# Designing a minibinder for a HicB family antitoxin

An isoleucine on a strand offers a hydrophobic foothold in a site otherwise rich in glutamates. It belongs to our target, a type II toxin-antitoxin system HicB family antitoxin from Nitrososphaerota.

Target sequence: METVQVYNVKITEHPEGFTGQCLELPGAISEGKTLDELKANMKEAIELVLEEIQESSKSGTIAIEIVRD

Starting binder, 87 residues: PNAIDEFLEILRREAPLARDRPAVEITFPAAMFSHLFDAFPDFKNEIAKNLQRAGSRMLRKDGFRVTATLDKDDNVVAVIRPAPPNQ

This is the structural model for those sequences.
Amino acid sequence: METVQVYNVKITEHPEGFTGQCLELPGAISEGKTLDELKANMKEAIELVLEEIQESSKSGTIAIEIVRD
Amino acid sequence: PNAIDEFLEILRREAPLARDRPAVEITFPAAMFSHLFDAFPDFKNEIAKNLQRAGSRMLRKDGFRVTATLDKDDNVVAVIRPAPPNQ
Repeated sequence: METVQVYNVKITEHPEGFTGQCLELPGAISEGKTLDELKANMKEAIELVLEEIQESSKSGTIAIEIVRD
Repeated sequence: PNAIDEFLEILRREAPLARDRPAVEITFPAAMFSHLFDAFPDFKNEIAKNLQRAGSRMLRKDGFRVTATLDKDDNVVAVIRPAPPNQ
């Protein structure tokens, strides 16, 4: 059964867009010009971290929750 | 536009040079990543590791691997090398 894995992303807004870091996986860091772009890039960054730690079974469905400061 | 995409674009363009030598080293100035380093100042090494992962994934099909570390001034030093068969 496929499950949704929710990851919380802390963002910082700047004039050129957003930067984000996954709170559960601090090595997953990215940026994007829009929040939608940031979410897509964060999914990729999270997938790369999960692949490195050999937990790719958690990569089925990744959902991003934005955490603003 | 973003620093990670620019980093990857430069690696993609420079990787072919590693076919004719044991490694290609590229130093990326800390200022290129200022938005990331300023946003996450306690995680600069994690940012470098993320760049390494992304670079290695991008170049794996072409037979290269990437290491990325910070020097003493927080510049990102990326090294492109031929990959071992099971990298």

Every structure and outcome here is computed, and none is measured. Each design is compared with the incumbent, the best design so far, and its mutations carry forward only if it takes over.

1. Binder Arg53, in helix 3, lies against target Leu48 and Val49 and forms a salt bridge with Glu52. What does R53K do? Result: The design ranks lower. It yields no reliable model of the complex, but since lysine keeps the charge, arginine's reach or its guanidinium group probably matters.

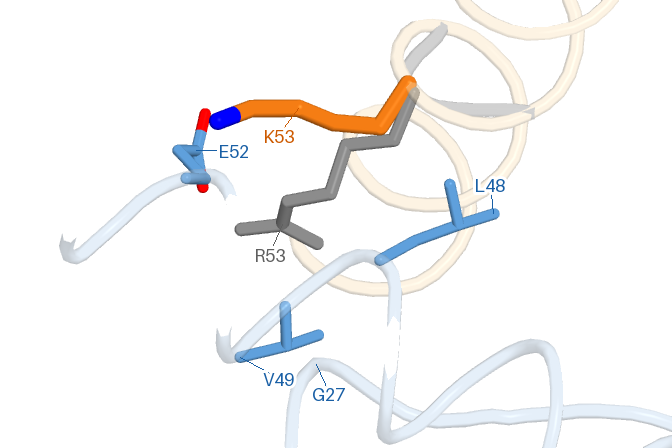
R53K laid onto the earlier pose near target Leu48, Val49 and Glu52, with the old side chain gray, the new one orange and target residues blue. These views use one predicted model apiece and draw its polar contacts as dashes; the text counts only contacts that most of the models share.

2. Binder Ala39, in helix 2, touches target Thr12, while the binder's loop residue Phe43 meets target Gln21 and Pro26. How does A39I+F43V fare? Result: Computed binding goes down, and the binder's placement is uncertain. Crowding at 39 or lost aromatic packing at 43 could be responsible.

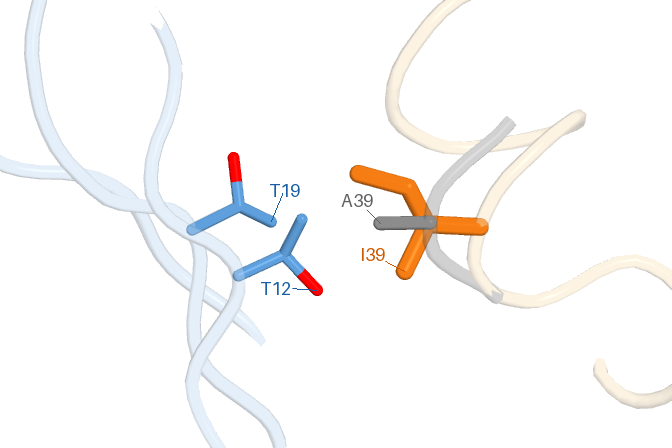
A39I beside target Thr12 and Thr19.

3. Binder Ile10, in helix 1, has no consistent contact with the target. What follows from I10V? Result: The ranking is about the same. No dependable pose emerges, so we learn little about the shorter side chain.

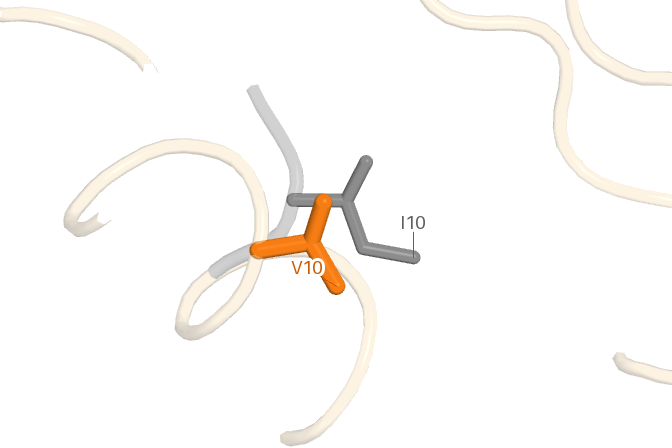
I10V, with no target residue near enough to draw.

4. Binder Ile47, in helix 3, rests on target Ile29, the strand isoleucine. What happens with I47R? Result: This design is inferior by the score. Its geometry is unresolved, but a charged group plausibly makes a poor partner for that hydrophobic side chain.

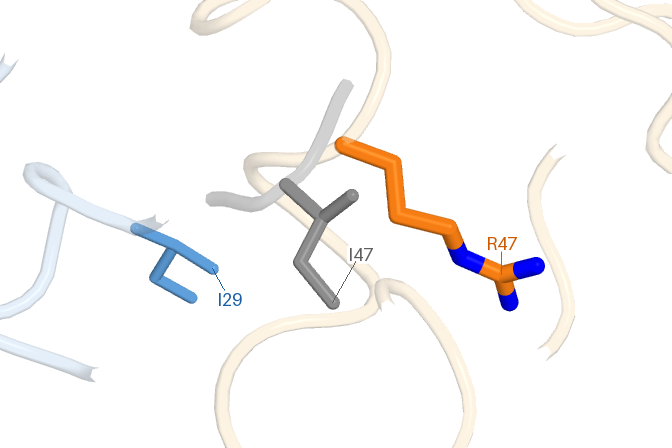
I47R beside target Ile29.

5. Binder Ala54, in helix 3, only grazes target Leu48. What should we expect of A54F? Result: Computed binding goes up, and this design becomes the incumbent. Phe54 lies against Glu44, Ala45 and Leu48 on the target's helix, probably covering surface that alanine cannot reach.

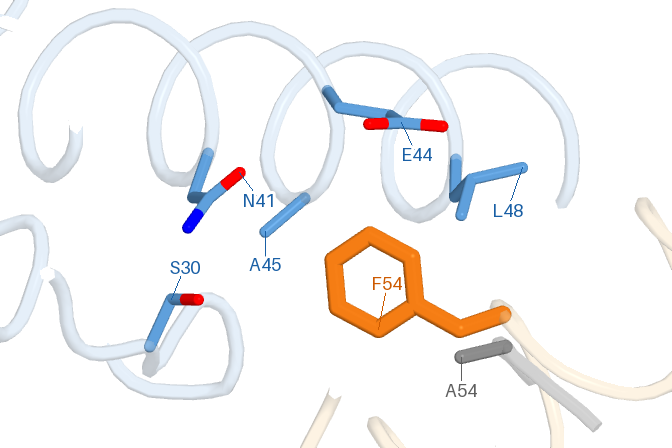
A54F with target Glu44, Ala45 and Leu48.

6. In the incumbent, binder Arg53 and Arg57 both lean on target Leu48 and form salt bridges with Glu52 and Glu44, respectively. Where does R53V+R57E land? Result: It ranks far lower, with no trustworthy pose. Removing these bridges and bringing a negative charge to an acidic helix is a likely cause, though we cannot divide the blame between the mutations.

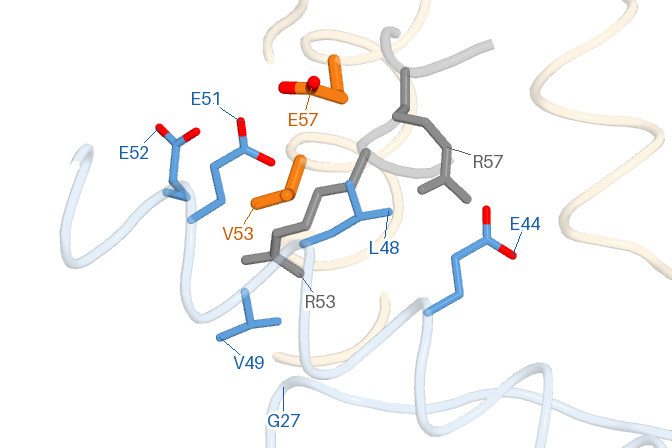
R53V+R57E with target Glu44, Leu48 and Glu52.

7. Binder Glu46, in helix 3, sits against Gly27 in a target loop. What does the charge reversal E46K bring? Result: It is predicted to diminish binding. Lys46 touches target Pro26 as well as Gly27, while binder Leu36 loses contact with target Glu31. That hints at a shift in the interface, but the local contacts do not explain the drop.

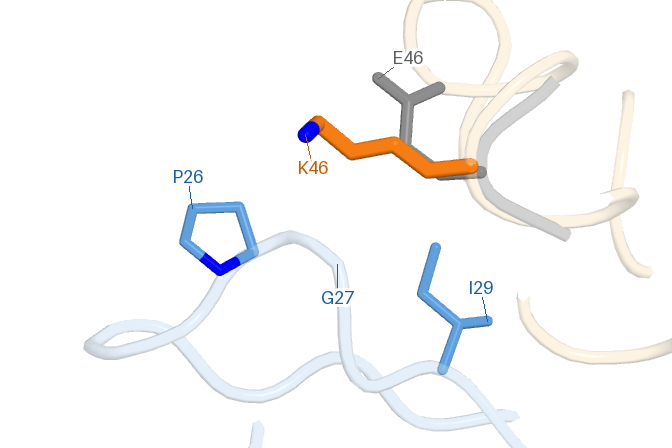
E46K near target Pro26, Gly27 and Ile29.

8. Binder Asn2, in the opening loop, touches target Glu31, and binder Arg60, in helix 3, pairs with target Glu51. How does N2Y+R60K compare? Result: It is about level with the incumbent, which stays. Tyr2 hydrogen-bonds to the backbone of target Glu16 and Lys33 and lies along Glu31, Gly32 and Lys33, while Lys60 loses the salt bridge. A gain and a loss may cancel, or both may matter little.

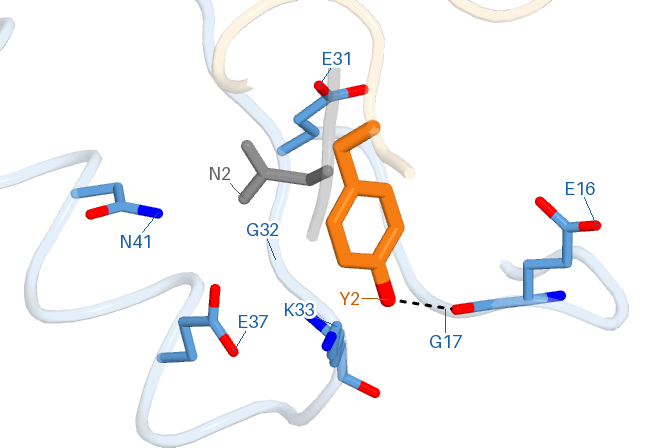
N2Y with target Glu16, Glu31, Gly32 and Lys33.

9. Binder Asn2 therefore still rests on target Glu31. What about N2S? Result: Computed binding hardly moves. Ser2 keeps the contact and adds a hydrogen bond to Glu31, which may be worth little where water competes for the same groups.

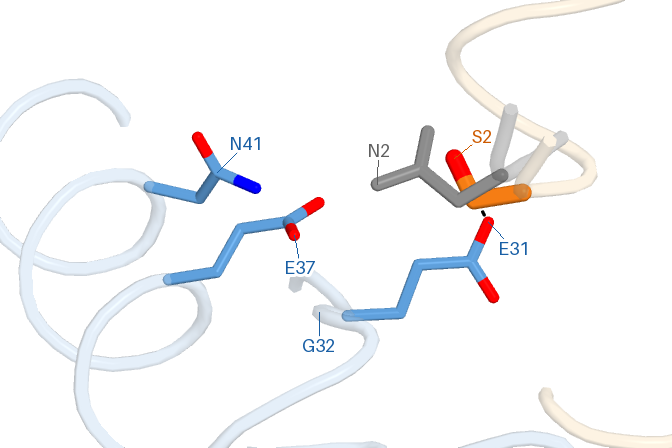
N2S near target Glu31 and Gly32.

10. Binder Asn50, in helix 3, hydrogen-bonds to the backbone of target Ile29. What comes of N50A? Result: The design is far superior by the score and takes over. Ala50 only brushes target Gly27 and Ile29, while binder Phe54 gains contact with target Ser30. Perhaps the smaller residue lets the helix settle better, or asparagine's hydrogen bond does not repay the cost of burying its amide.

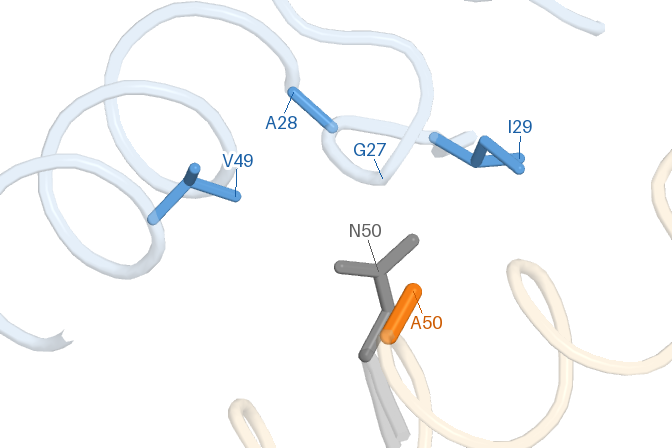
N50A with target Gly27, Ala28, Ile29 and Val49.

11. Binder Asn2 touches target Glu31, and binder Phe43 lies on target Gln21 and Pro26. What is the effect of N2L+F43H? Result: The pair is predicted to boost binding, and both mutations carry forward. Leu2 spreads across target Glu16, Glu31, Gly32 and Lys33. His43 gives up Pro26 but stays against Gln21 and hydrogen-bonds to it. The broader packing, the new bond or both could account for the gain.

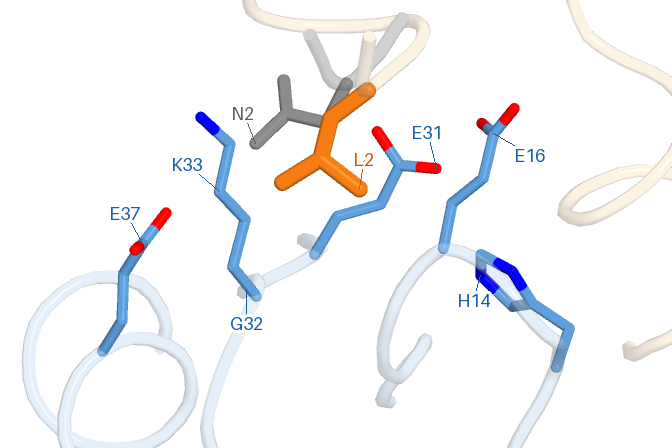
N2L with target Glu16, Glu31, Gly32 and Lys33.

12. Binder His35, in helix 2, meets His14 in a target loop. Where does H35N rank? Result: About where the incumbent does. Asn35 keeps that contact and hydrogen-bonds to target His14 and Glu16, possibly just replacing bonds to water.

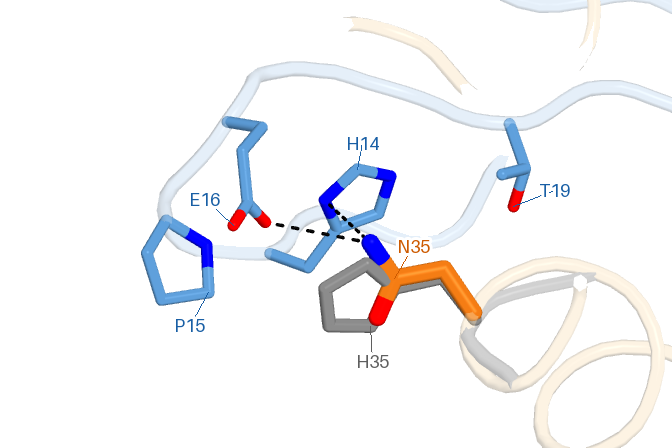
H35N near target His14 and Glu16.

13. Binder Phe54 now covers target Ser30, Glu44, Ala45 and Leu48. What does F54L do? Result: Predicted binding is essentially unchanged, and phenylalanine stays. Leu54 retains only Leu48, suggesting that solid hydrophobic contact there is the useful feature that alanine lacks.

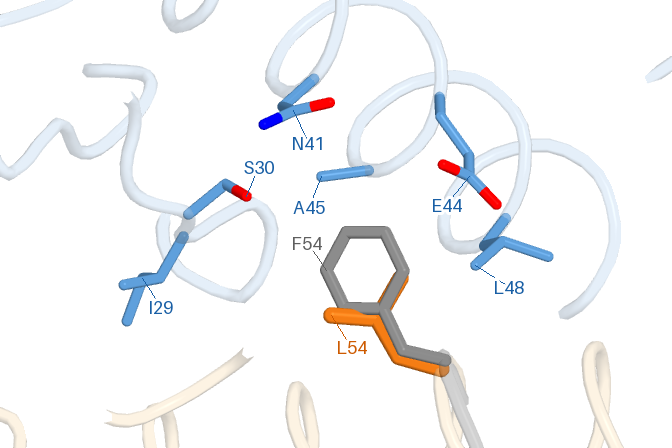
F54L with target Ser30, Glu44, Ala45 and Leu48.

14. Binder Ile4, in helix 1, lies against target Ser30 and Glu31 and makes a backbone hydrogen bond to Glu31. How does I4L fare? Result: The ranking holds roughly steady. Leu4 loses the packing but keeps the bond, and binder Ala50 settles onto target Ile29. The backbone may matter more here than the side chain's branching.

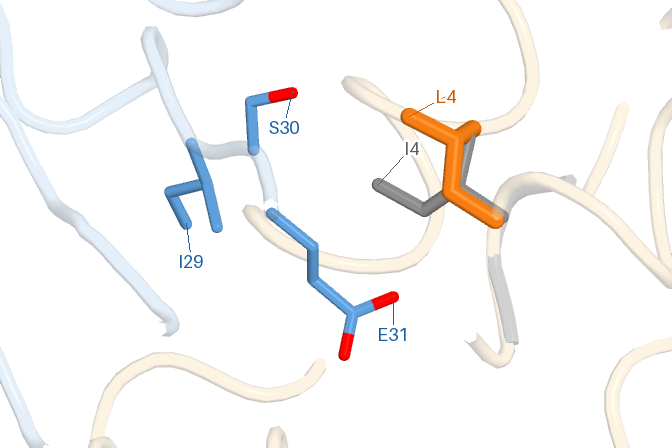
I4L beside target Ile29, Ser30 and Glu31.

15. Binder Glu46 still contacts target Gly27. What happens with E46R? Result: Computed binding stays about the same. Arg46 touches target Pro26 and Gly27, and binder Lys49 gains a salt bridge with target Glu52. Lysine at 46 makes the same local contacts yet ranks lower in an earlier background, so charge alone does not explain both outcomes.

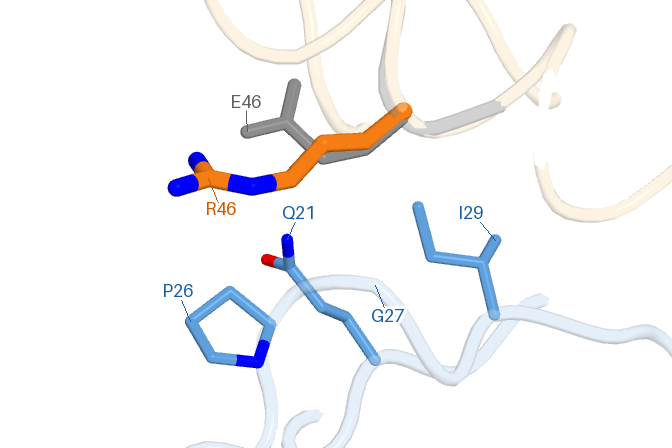
E46R near target Pro26 and Gly27.

16. Binder Leu2 lies across target Glu16, Glu31, Gly32 and Lys33. What follows from L2Y? Result: The design ranks lower. Tyr2 keeps Gly32 and Lys33 and hydrogen-bonds to the Lys33 backbone, but leaves both glutamates, and binder Leu36 also loses target Glu31. Leucine seems to fit better in this background, which hints that it contributes to the gain in design 11.

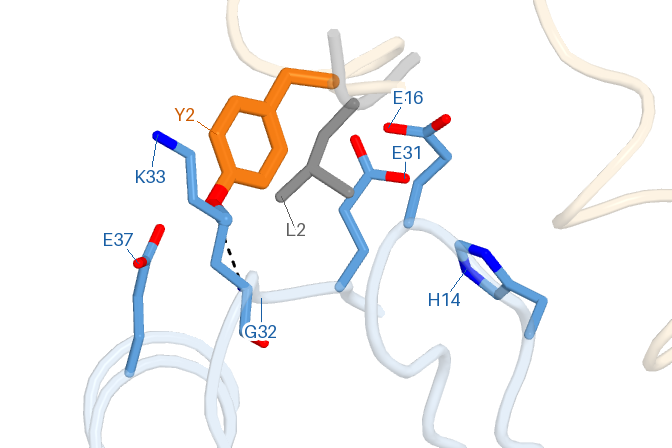
L2Y with target Glu16, Glu31, Gly32 and Lys33.

17. Binder His35 touches target His14, whereas binder Phe64, in strand 2, has no lasting target contact. What does H35N+F64L give? Result: Neither this design nor the incumbent is clearly superior by the score. Asn35 again hydrogen-bonds to target His14 and Glu16, and Leu64 finds no regular partner on the target. Once more, the added bonds appear to buy little.

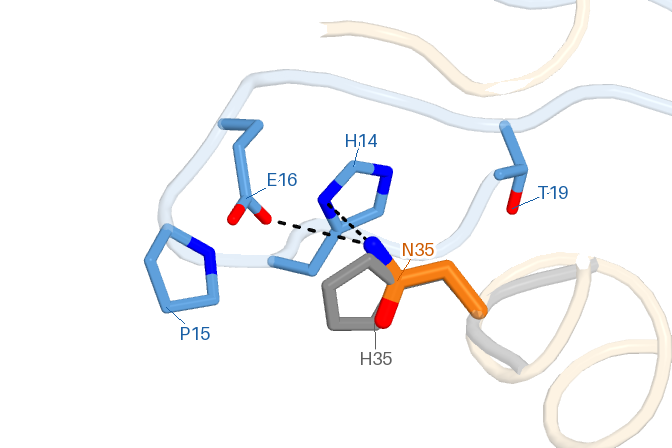
H35N with target His14, Pro15, Glu16 and Thr19.

18. Binder Phe40, in a loop, covers Thr19, Gly20, Gln21 and Ile29 on the target's strands. What should we expect of F40A? Result: It ranks about the same, and the incumbent stays. Ala40 only skims Gln21, while target Thr19 gains contact with binder Ala39 and loses binder Leu36. The contacts do not explain why removing the ring costs so little.

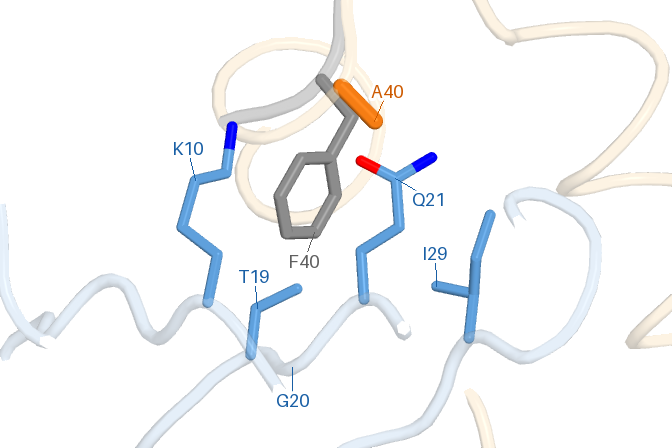
F40A with target Thr19, Gly20, Gln21 and Ile29.

The best design overall is design 11, which carries N2L+F43H+N50A+A54F. It ranks far higher than the start, and its interface is predicted with confidence.

Final sequence: PLAIDEFLEILRREAPLARDRPAVEITFPAAMFSHLFDAFPDHKNEIAKALQRFGSRMLRKDGFRVTATLDKDDNVVAVIRPAPPNQ

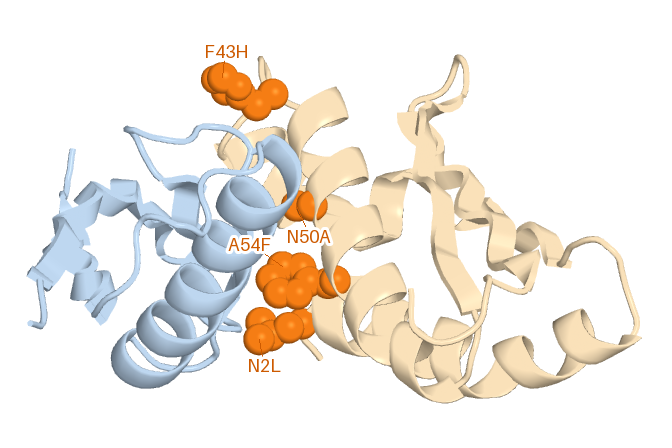
The final complex, with the target pale blue, the binder pale orange and the side chains that differ from the start as orange spheres.

What, then, does this target want? Along binder helix 3, the predictions favor a hydrophobic residue at 47 against target Ile29, a small alanine at 50, and phenylalanine or leucine at 54 against target Leu48. They also favor keeping binder Arg53, which pairs with target Glu52. Binder Arg57 and Arg60 meet Glu44 and Glu51 on the same acidic helix, though neither is tested alone.

Elsewhere, the predictions favor binder Leu2 and His43 together, the first lying across target Glu31 and its neighbours and the second hydrogen-bonding to target Gln21. Binder Ala3 and Ile4 add backbone hydrogen bonds to target Glu31.

The changes to avoid in the binder are arginine at 47, lysine at 46 or 53, tyrosine in place of Leu2, the pair A39I+F43V and especially R53V+R57E. Extra hydrogen bonds from Ser2 or Asn35 bring no predicted gain, and the well-packed ring at 40 appears dispensable, so a contact seen in a model is not necessarily one the design depends on.